# Designing a nanobody against a PAZ domain protein

The target is a PAZ domain-containing protein from Caenorhabditis remanei.

Target sequence: MTTAQLNFQLRNKRPVYLEFLHRNESGIIQFTDDWTIDRTLLYQGRRVTVQQYFEDRYGFFLEFPRTRMIYFLGNSGSTYPQESIICEWY

Starting nanobody, numbered sequentially rather than by an antibody scheme: QVQLVESGGGLVQAGGSLRLSCVVSGSISNILSLGWYRQAPGKQRELVAAILGTGSTEYVDSVKGRFTISKDNAKKTVYLQMNSLKPEDTADYFCNLRLFRGRPINVWGQGTQVTVSS

Predicted structure:
Amino acid sequence: MTTAQLNFQLRNKRPVYLEFLHRNESGIIQFTDDWTIDRTLLYQGRRVTVQQYFEDRYGFFLEFPRTRMIYFLGNSGSTYPQESIICEWY
Amino acid sequence: QVQLVESGGGLVQAGGSLRLSCVVSGSISNILSLGWYRQAPGKQRELVAAILGTGSTEYVDSVKGRFTISKDNAKKTVYLQMNSLKPEDTADYFCNLRLFRGRPINVWGQGTQVTVSS
Repeated sequence: MTTAQLNFQLRNKRPVYLEFLHRNESGIIQFTDDWTIDRTLLYQGRRVTVQQYFEDRYGFFLEFPRTRMIYFLGNSGSTYPQESIICEWY
Repeated sequence: QVQLVESGGGLVQAGGSLRLSCVVSGSISNILSLGWYRQAPGKQRELVAAILGTGSTEYVDSVKGRFTISKDNAKKTVYLQMNSLKPEDTADYFCNLRLFRGRPINVWGQGTQVTVSS
């Protein structure tokens, strides 16, 4: 399934985001073509993986780095690993 | 207090099938993921399958196409359908619930043994 097909299916859903990032609001998430396992960023002068970043910054071990990064609809400049989403039983 | 109770393990011939169930009870909120892990003697516990908050499913490569994770929200039950079982799948299988309580917390079941004979 393409990213566009995935995002079309999500248009009317509002999952709750992970609280430790102080994003306790619901919104429409979008999948990217950017995989968590391949994503890096500059942190404290070093290039680190998203997995390393979450461990170092938040003490949060990412179990599923082989998943697409996500963003909030309307704010594509900030992406997050899928494991940062909190949900309830549906 | 959250409790996980696994069932459905047993002895099965290679090529056979089993369905594991995990009933979740207690106060359940802020779910990060639902999953199954396994541990063979002398080995580390490893991920088998998981359902993320997005609804995405993840599998270890060795079980892709053979195992299916699913859930029944009304019964608060997580399943693992295991088809085309191999002796290498022999392990103690653990249900896992990851919750967010200011930090990620793992809740584990007691385990259910799966033994695949050749």

All structures and binding effects here are computed, and only experiments could confirm them.

## 1. L52G, G53Y, S56W

In the binder's CDR2, Leu52 rests against target Phe64, Gly53 grazes target Cys87, and Ser56 hydrogen-bonds to target Gln82. What happens with glycine at 52 and aromatics at 53 and 56?

Result: The mutant is predicted to bind more weakly than the starting design, which remains the reference. Both new rings find target contacts, but these may not repay the lost Leu52 packing and Ser56 hydrogen bond.

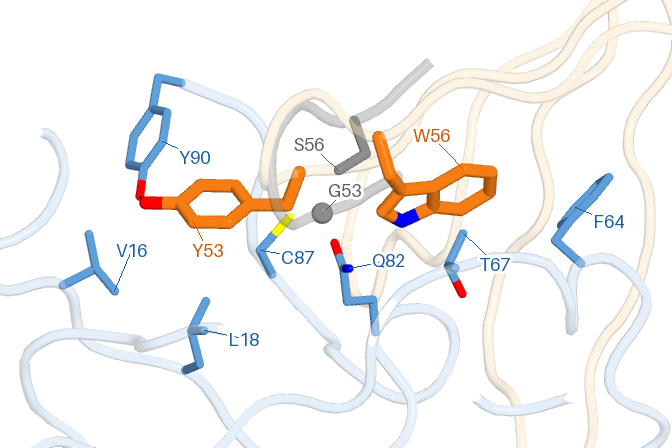
G53Y and S56W near target Cys87, Tyr90, Phe64 and Gln82, with old side chains gray, new ones orange and target residues blue. Only one of the repeated predictions is pictured each time, with dashes for its possible hydrogen bonds; a bond that most other predictions lack is treated as absent in the text.

## 2. L32F

Leu32, in the binder's CDR1, lies against target Phe60. Would an aromatic ring do more?

Result: Predicted binding is essentially unchanged. Phe32 also reaches target Phe20, Ser84 and Ile86, but binder Phe100 leaves Phe60, so gains and losses may cancel.

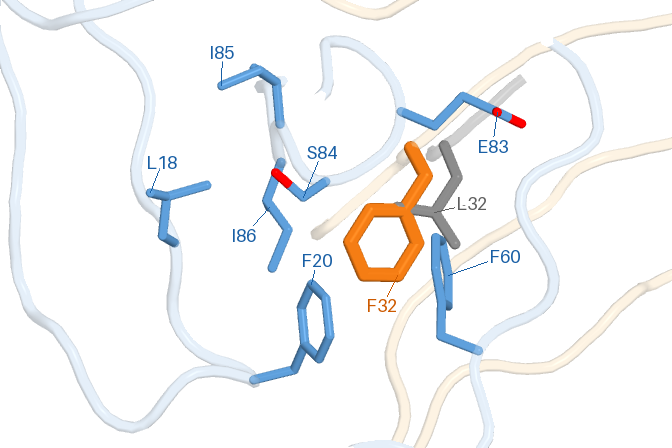
L32F near target Phe20, Phe60 and Ile86.

## 3. N30H, L52N, F100Y

Binder Asn30 contacts target Ile86 and Glu88, Leu52 meets target Phe64, and CDR3's Phe100 touches target Phe20 and Phe60. How does this trio of changes fare?

Result: It underperforms in silico. Asn52 hydrogen-bonds to target Gln82, but the three positions give up their contacts with Glu88, Phe64 and Phe60. Any of those losses could matter.

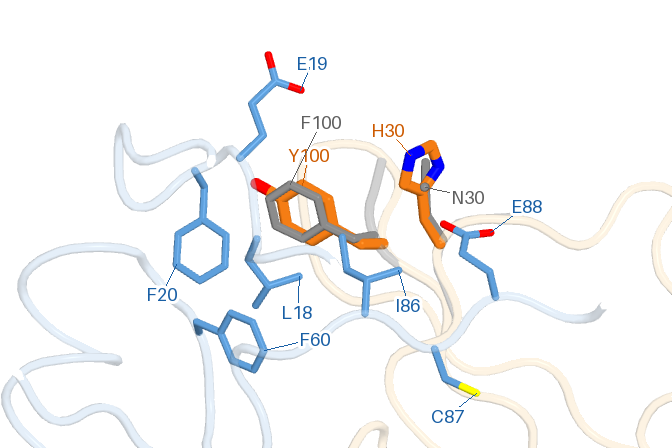
F100Y and N30H near target Leu18, Phe20 and Ile86.

## 4. N30S

Binder Asn30 leans on target Ile86 and makes a backbone hydrogen bond to target Glu88. Can the shorter serine stand in?

Result: The mutant ranks about level with the reference. Ser30 only skims the target, suggesting that asparagine's contacts are dispensable here.

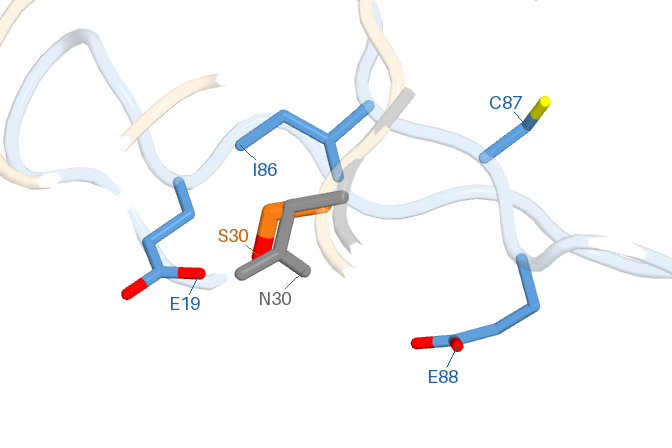
N30S near target Glu19, Ile86 and Cys87.

## 5. I28L, L34P, F100L

Binder Ile28 and Leu34 flank target Trp89, while Phe100 meets target Phe20 and Phe60. What do other nonpolar side chains offer?

Result: Expected affinity stays about the same. Leu28 and Pro34 still touch Trp89, and Leu100 keeps Phe20, so these sites seem to tolerate some variety in hydrophobic shape.

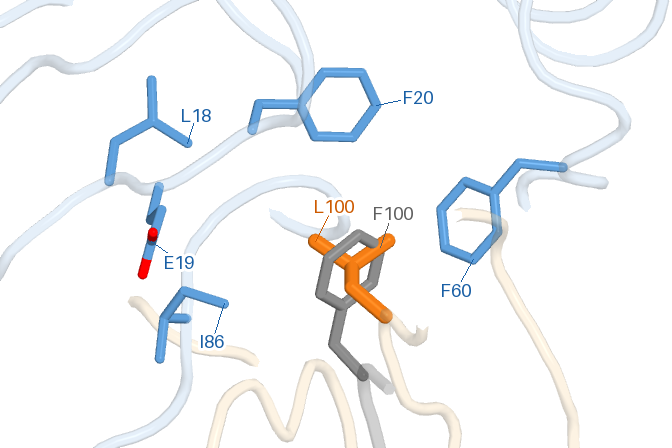
F100L near target Phe20 and Phe60.

## 6. G53Q

Binder Gly53 has no side chain and scarcely reaches target Cys87. What does a long, polar glutamine do there?

Result: The mutant is predicted to bind more tightly and becomes the reference. Gln53 lies against Cys87 and hydrogen-bonds to its backbone. Its amide probably satisfies an exposed backbone group without displacing the loop's key contacts.

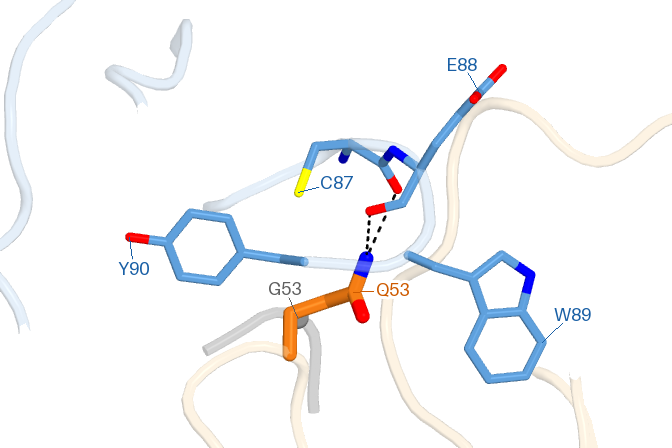
G53Q near target Cys87 through Tyr90.

## 7. T54N

Binder Thr54 nestles against target Phe31 and Gln82, hydrogen-bonding to the latter. Is asparagine an adequate substitute?

Result: The mutant ranks far worse, and no reliable complex emerges. Threonine's compact pairing of methyl and hydroxyl may suit this partly nonpolar site better than an amide.

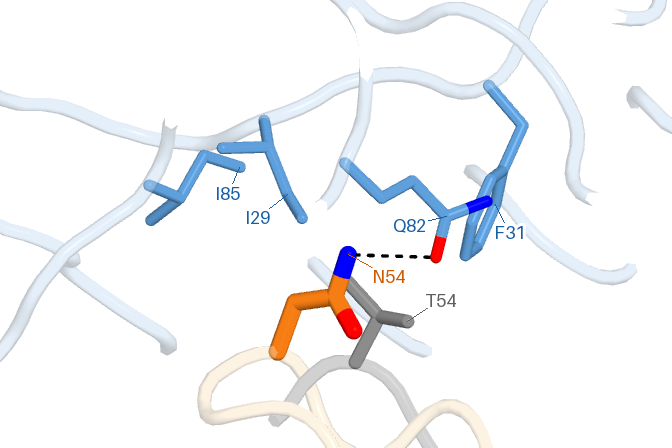
T54N near target Phe31 and Gln82.

## 8. L34F, R98F, P104M

Binder Leu34 touches target Trp89, and Pro104 touches target Phe60. Binder Arg98 forms a salt bridge with target Glu83 and contacts target Phe61 and Glu63. How do bulky hydrophobic replacements fare?

Result: This is a much poorer predicted binder, with no dependable pose. Removing a positive charge between two glutamates is a plausible cause, though crowding at the other sites could contribute.

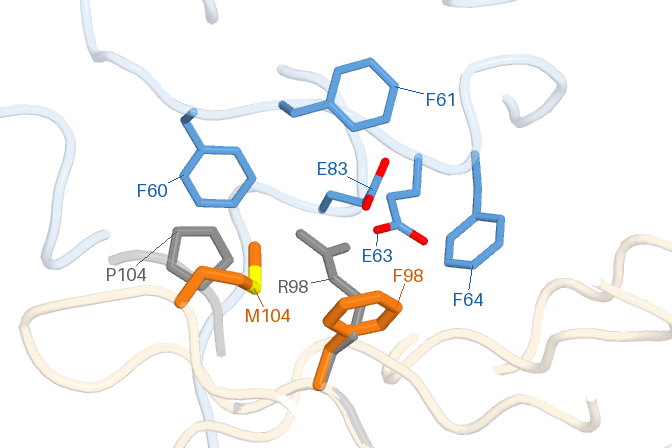
R98F and P104M, overlaid on the reference pose, near target Phe60, Glu63 and Glu83.

## 9. S29L, I31Y, L52F

Binder Ser29 brushes target Glu88, Ile31 pairs with target Cys87's backbone beside Trp89, and Leu52 contacts target Phe64, Gln82 and Glu83. Is there room to enlarge all three?

Result: The mutant underperforms badly in silico, and its placement is uncertain. The added bulk may not fit, but no single change can be blamed.

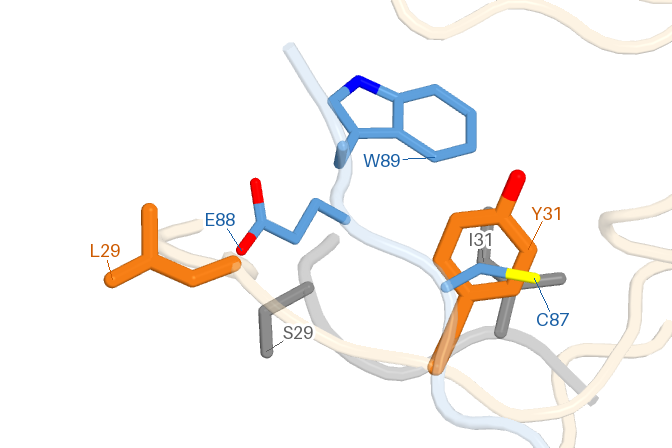
I31Y and S29L near target Cys87, Glu88 and Trp89.

## 10. S29I, L32Y, S33R

Binder Ser29 and Ser33 sit loosely by target Glu88 and Phe64, respectively, and Leu32 contacts target Phe60 and Ile86. What do longer side chains bring?

Result: The ranking hardly moves. Ile29 pairs with Glu88's backbone and Arg33 forms a salt bridge with target Glu63. Losses elsewhere, including binder Arg98's hydrogen bond to target Phe61, may offset these gains.

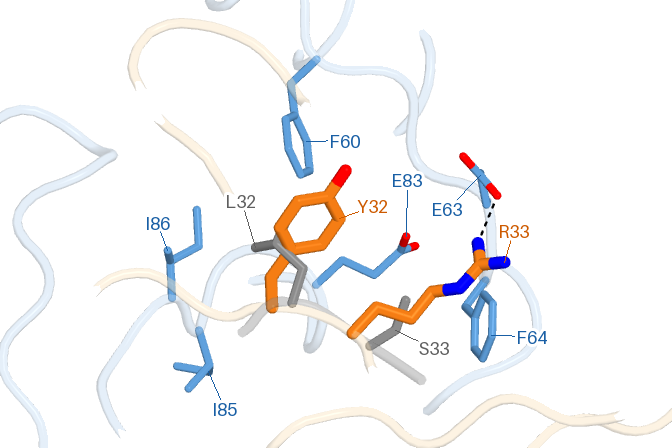
L32Y and S33R near target Phe60, Glu63 and Phe64.

## 11. I28H, I31L, E58R

Binder Ile28 now only skims target Trp89, while Ile31 rests on it and pairs with target Cys87. Binder Glu58 touches target Phe64 and forms a salt bridge with target Arg66. What follows from two CDR1 changes and a charge reversal?

Result: The mutant outperforms the reference in silico and replaces it. His28 both packs against and hydrogen-bonds to Trp89, Leu31 preserves its predecessor's contacts, and Arg58 bonds to target Glu63's backbone. The new hydrogen bonds may outweigh the lost salt bridge, though this mutant cannot apportion the credit.

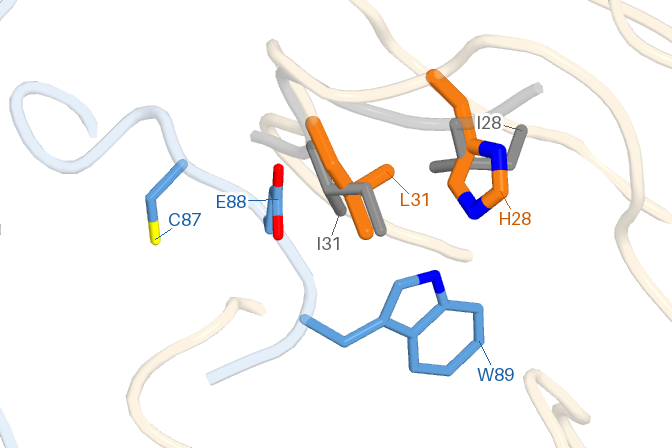
I31L and I28H near target Cys87 and Trp89.

## 12. N30Q, A50D, Q53T

Binder Asn30 touches target Ile86 and Ala50 touches target Phe64, while Gln53 now bonds to the target backbone at Cys87, Glu88 and Tyr90. What if 30 lengthens, 50 turns acidic and 53 shortens?

Result: These changes are expected to reduce affinity sharply. Gln30 keeps Ile86, but Thr53 loses the backbone bonds and Asp50 sits near target Glu63. Both the shorter reach and charge repulsion probably hurt.

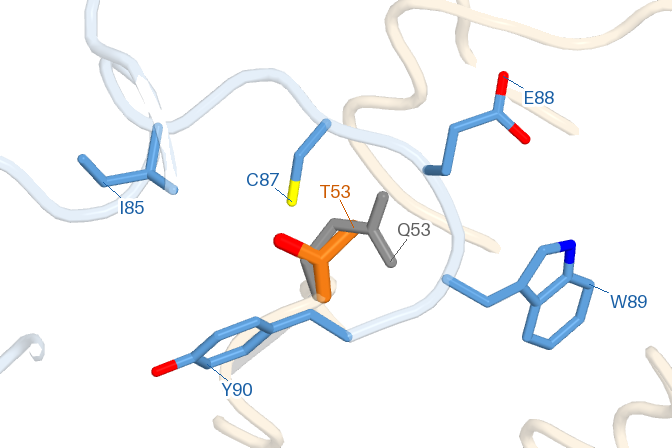
Q53T near target Cys87, Glu88 and Tyr90.

## 13. N30I

Binder Asn30 lies against hydrophobic Ile86 on the target. Would isoleucine match it better?

Result: The mutant is a poorer predicted binder. Ile30 retains that contact, but binder His28 loses its packing on target Trp89, and binder Ser29 its backbone bond to target Glu88. Since serine was tolerated earlier, the branched side chain may be disturbing the loop.

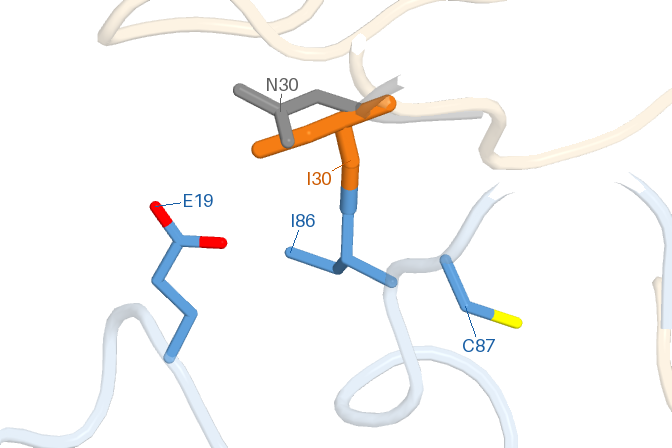
N30I near target Ile86 and Cys87.

## 14. H28I

Binder His28 rests on and hydrogen-bonds to target Trp89. What does restoring isoleucine do?

Result: The reversion is predicted to bind more weakly. Ile28 still packs but cannot make that bond, and binder Asn73 bonds to Trp89 instead. This isolates a contribution from histidine, probably through its polar ring.

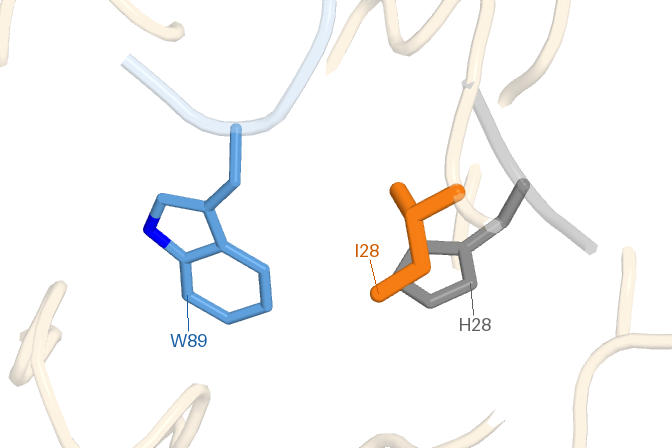
H28I beside target Trp89.

## 15. L52F, S56T, R58G

Binder Leu52 spans target Phe64, Gln82 and Glu83, Ser56 bonds to target Gln82, and Arg58 engages target Glu63 and Phe64. What if the first two grow and the third becomes glycine?

Result: Predicted binding is far weaker. Thr56 keeps its bond, but Phe52 loses Gln82 and Gly58 makes almost no contact. Binder residues 28, 29 and 53 also lose hydrogen bonds, suggesting a wider shift.

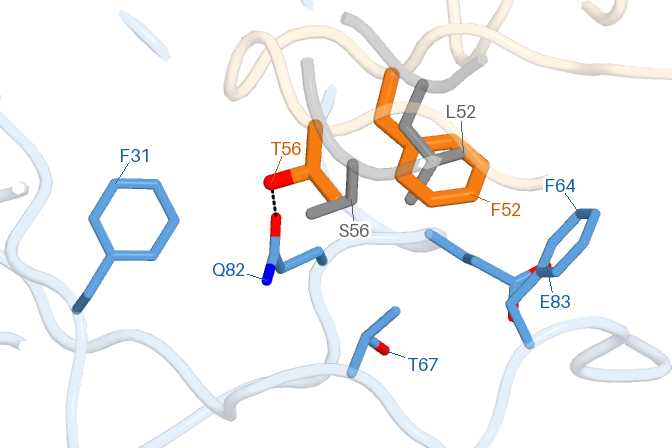
L52F and S56T near target Phe64, Gln82 and Glu83.

## 16. N30D, L52I, T57I

Binder Asn30 meets target Ile86, Leu52 contacts target Phe64, Gln82 and Glu83, and Thr57 grazes target Phe64. How do an acid and two isoleucines fare?

Result: The mutant ranks much worse. Ile52 and Ile57 largely reproduce the old contacts, while Asp30 loosens from Ile86 and binder His28 and Gln53 each lose a hydrogen bond. These differences do not clearly explain so large a drop.

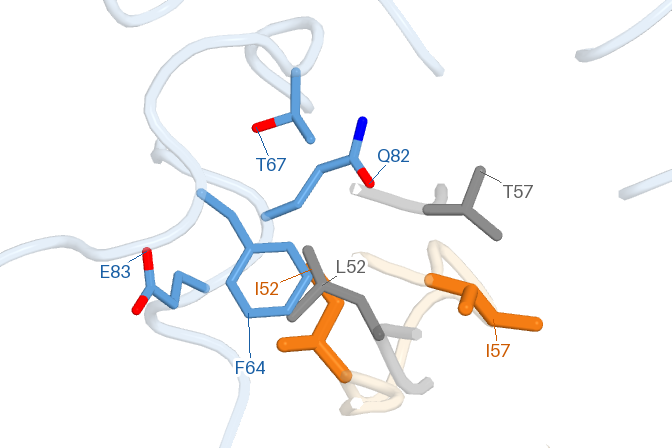
L52I and T57I near target Phe64, Gln82 and Glu83.

## What the target wants

The best design is mutant 11, carrying I28H, I31L, G53Q and E58R. It ranks far better than the start, and its modelled interface is moderately confident.

Final sequence: QVQLVESGGGLVQAGGSLRLSCVVSGSHSNLLSLGWYRQAPGKQRELVAAILQTGSTRYVDSVKGRFTISKDNAKKTVYLQMNSLKPEDTADYFCNLRLFRGRPINVWGQGTQVTVSS

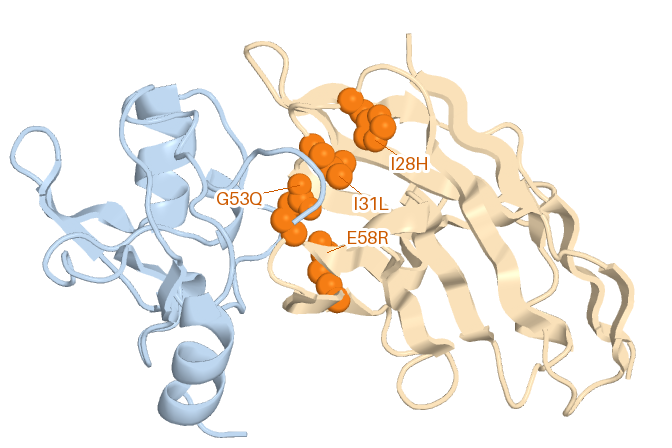
The final complex, with the target pale blue, the binder pale orange and the changed side chains as orange spheres.

The predictions favor enclosing target Trp89 with binder His28, nonpolar residues at 31 and 34, and framework Val24, Lys71, Asn73 and Lys76. The target backbone from Cys87 to Tyr90 takes hydrogen bonds from the binder backbone at 29 and 31 and from the long amide of Gln53. Target Phe20, Phe60 and Phe64 suit hydrophobic partners at binder positions 32, 50, 52, 100 and 104. Small hydroxyl-bearing Thr54 and Ser56 serve target Gln82, while Arg58 and Arg98 complement the acidic region of target Glu63 and Glu83.

Single changes argue against isoleucine at binder 28 or 30 and asparagine at 54. Combined changes, less conclusively, discourage an acid at 50, removing either arginine, and replacing Leu52. Extra contacts alone often bring no predicted gain when existing ones are lost.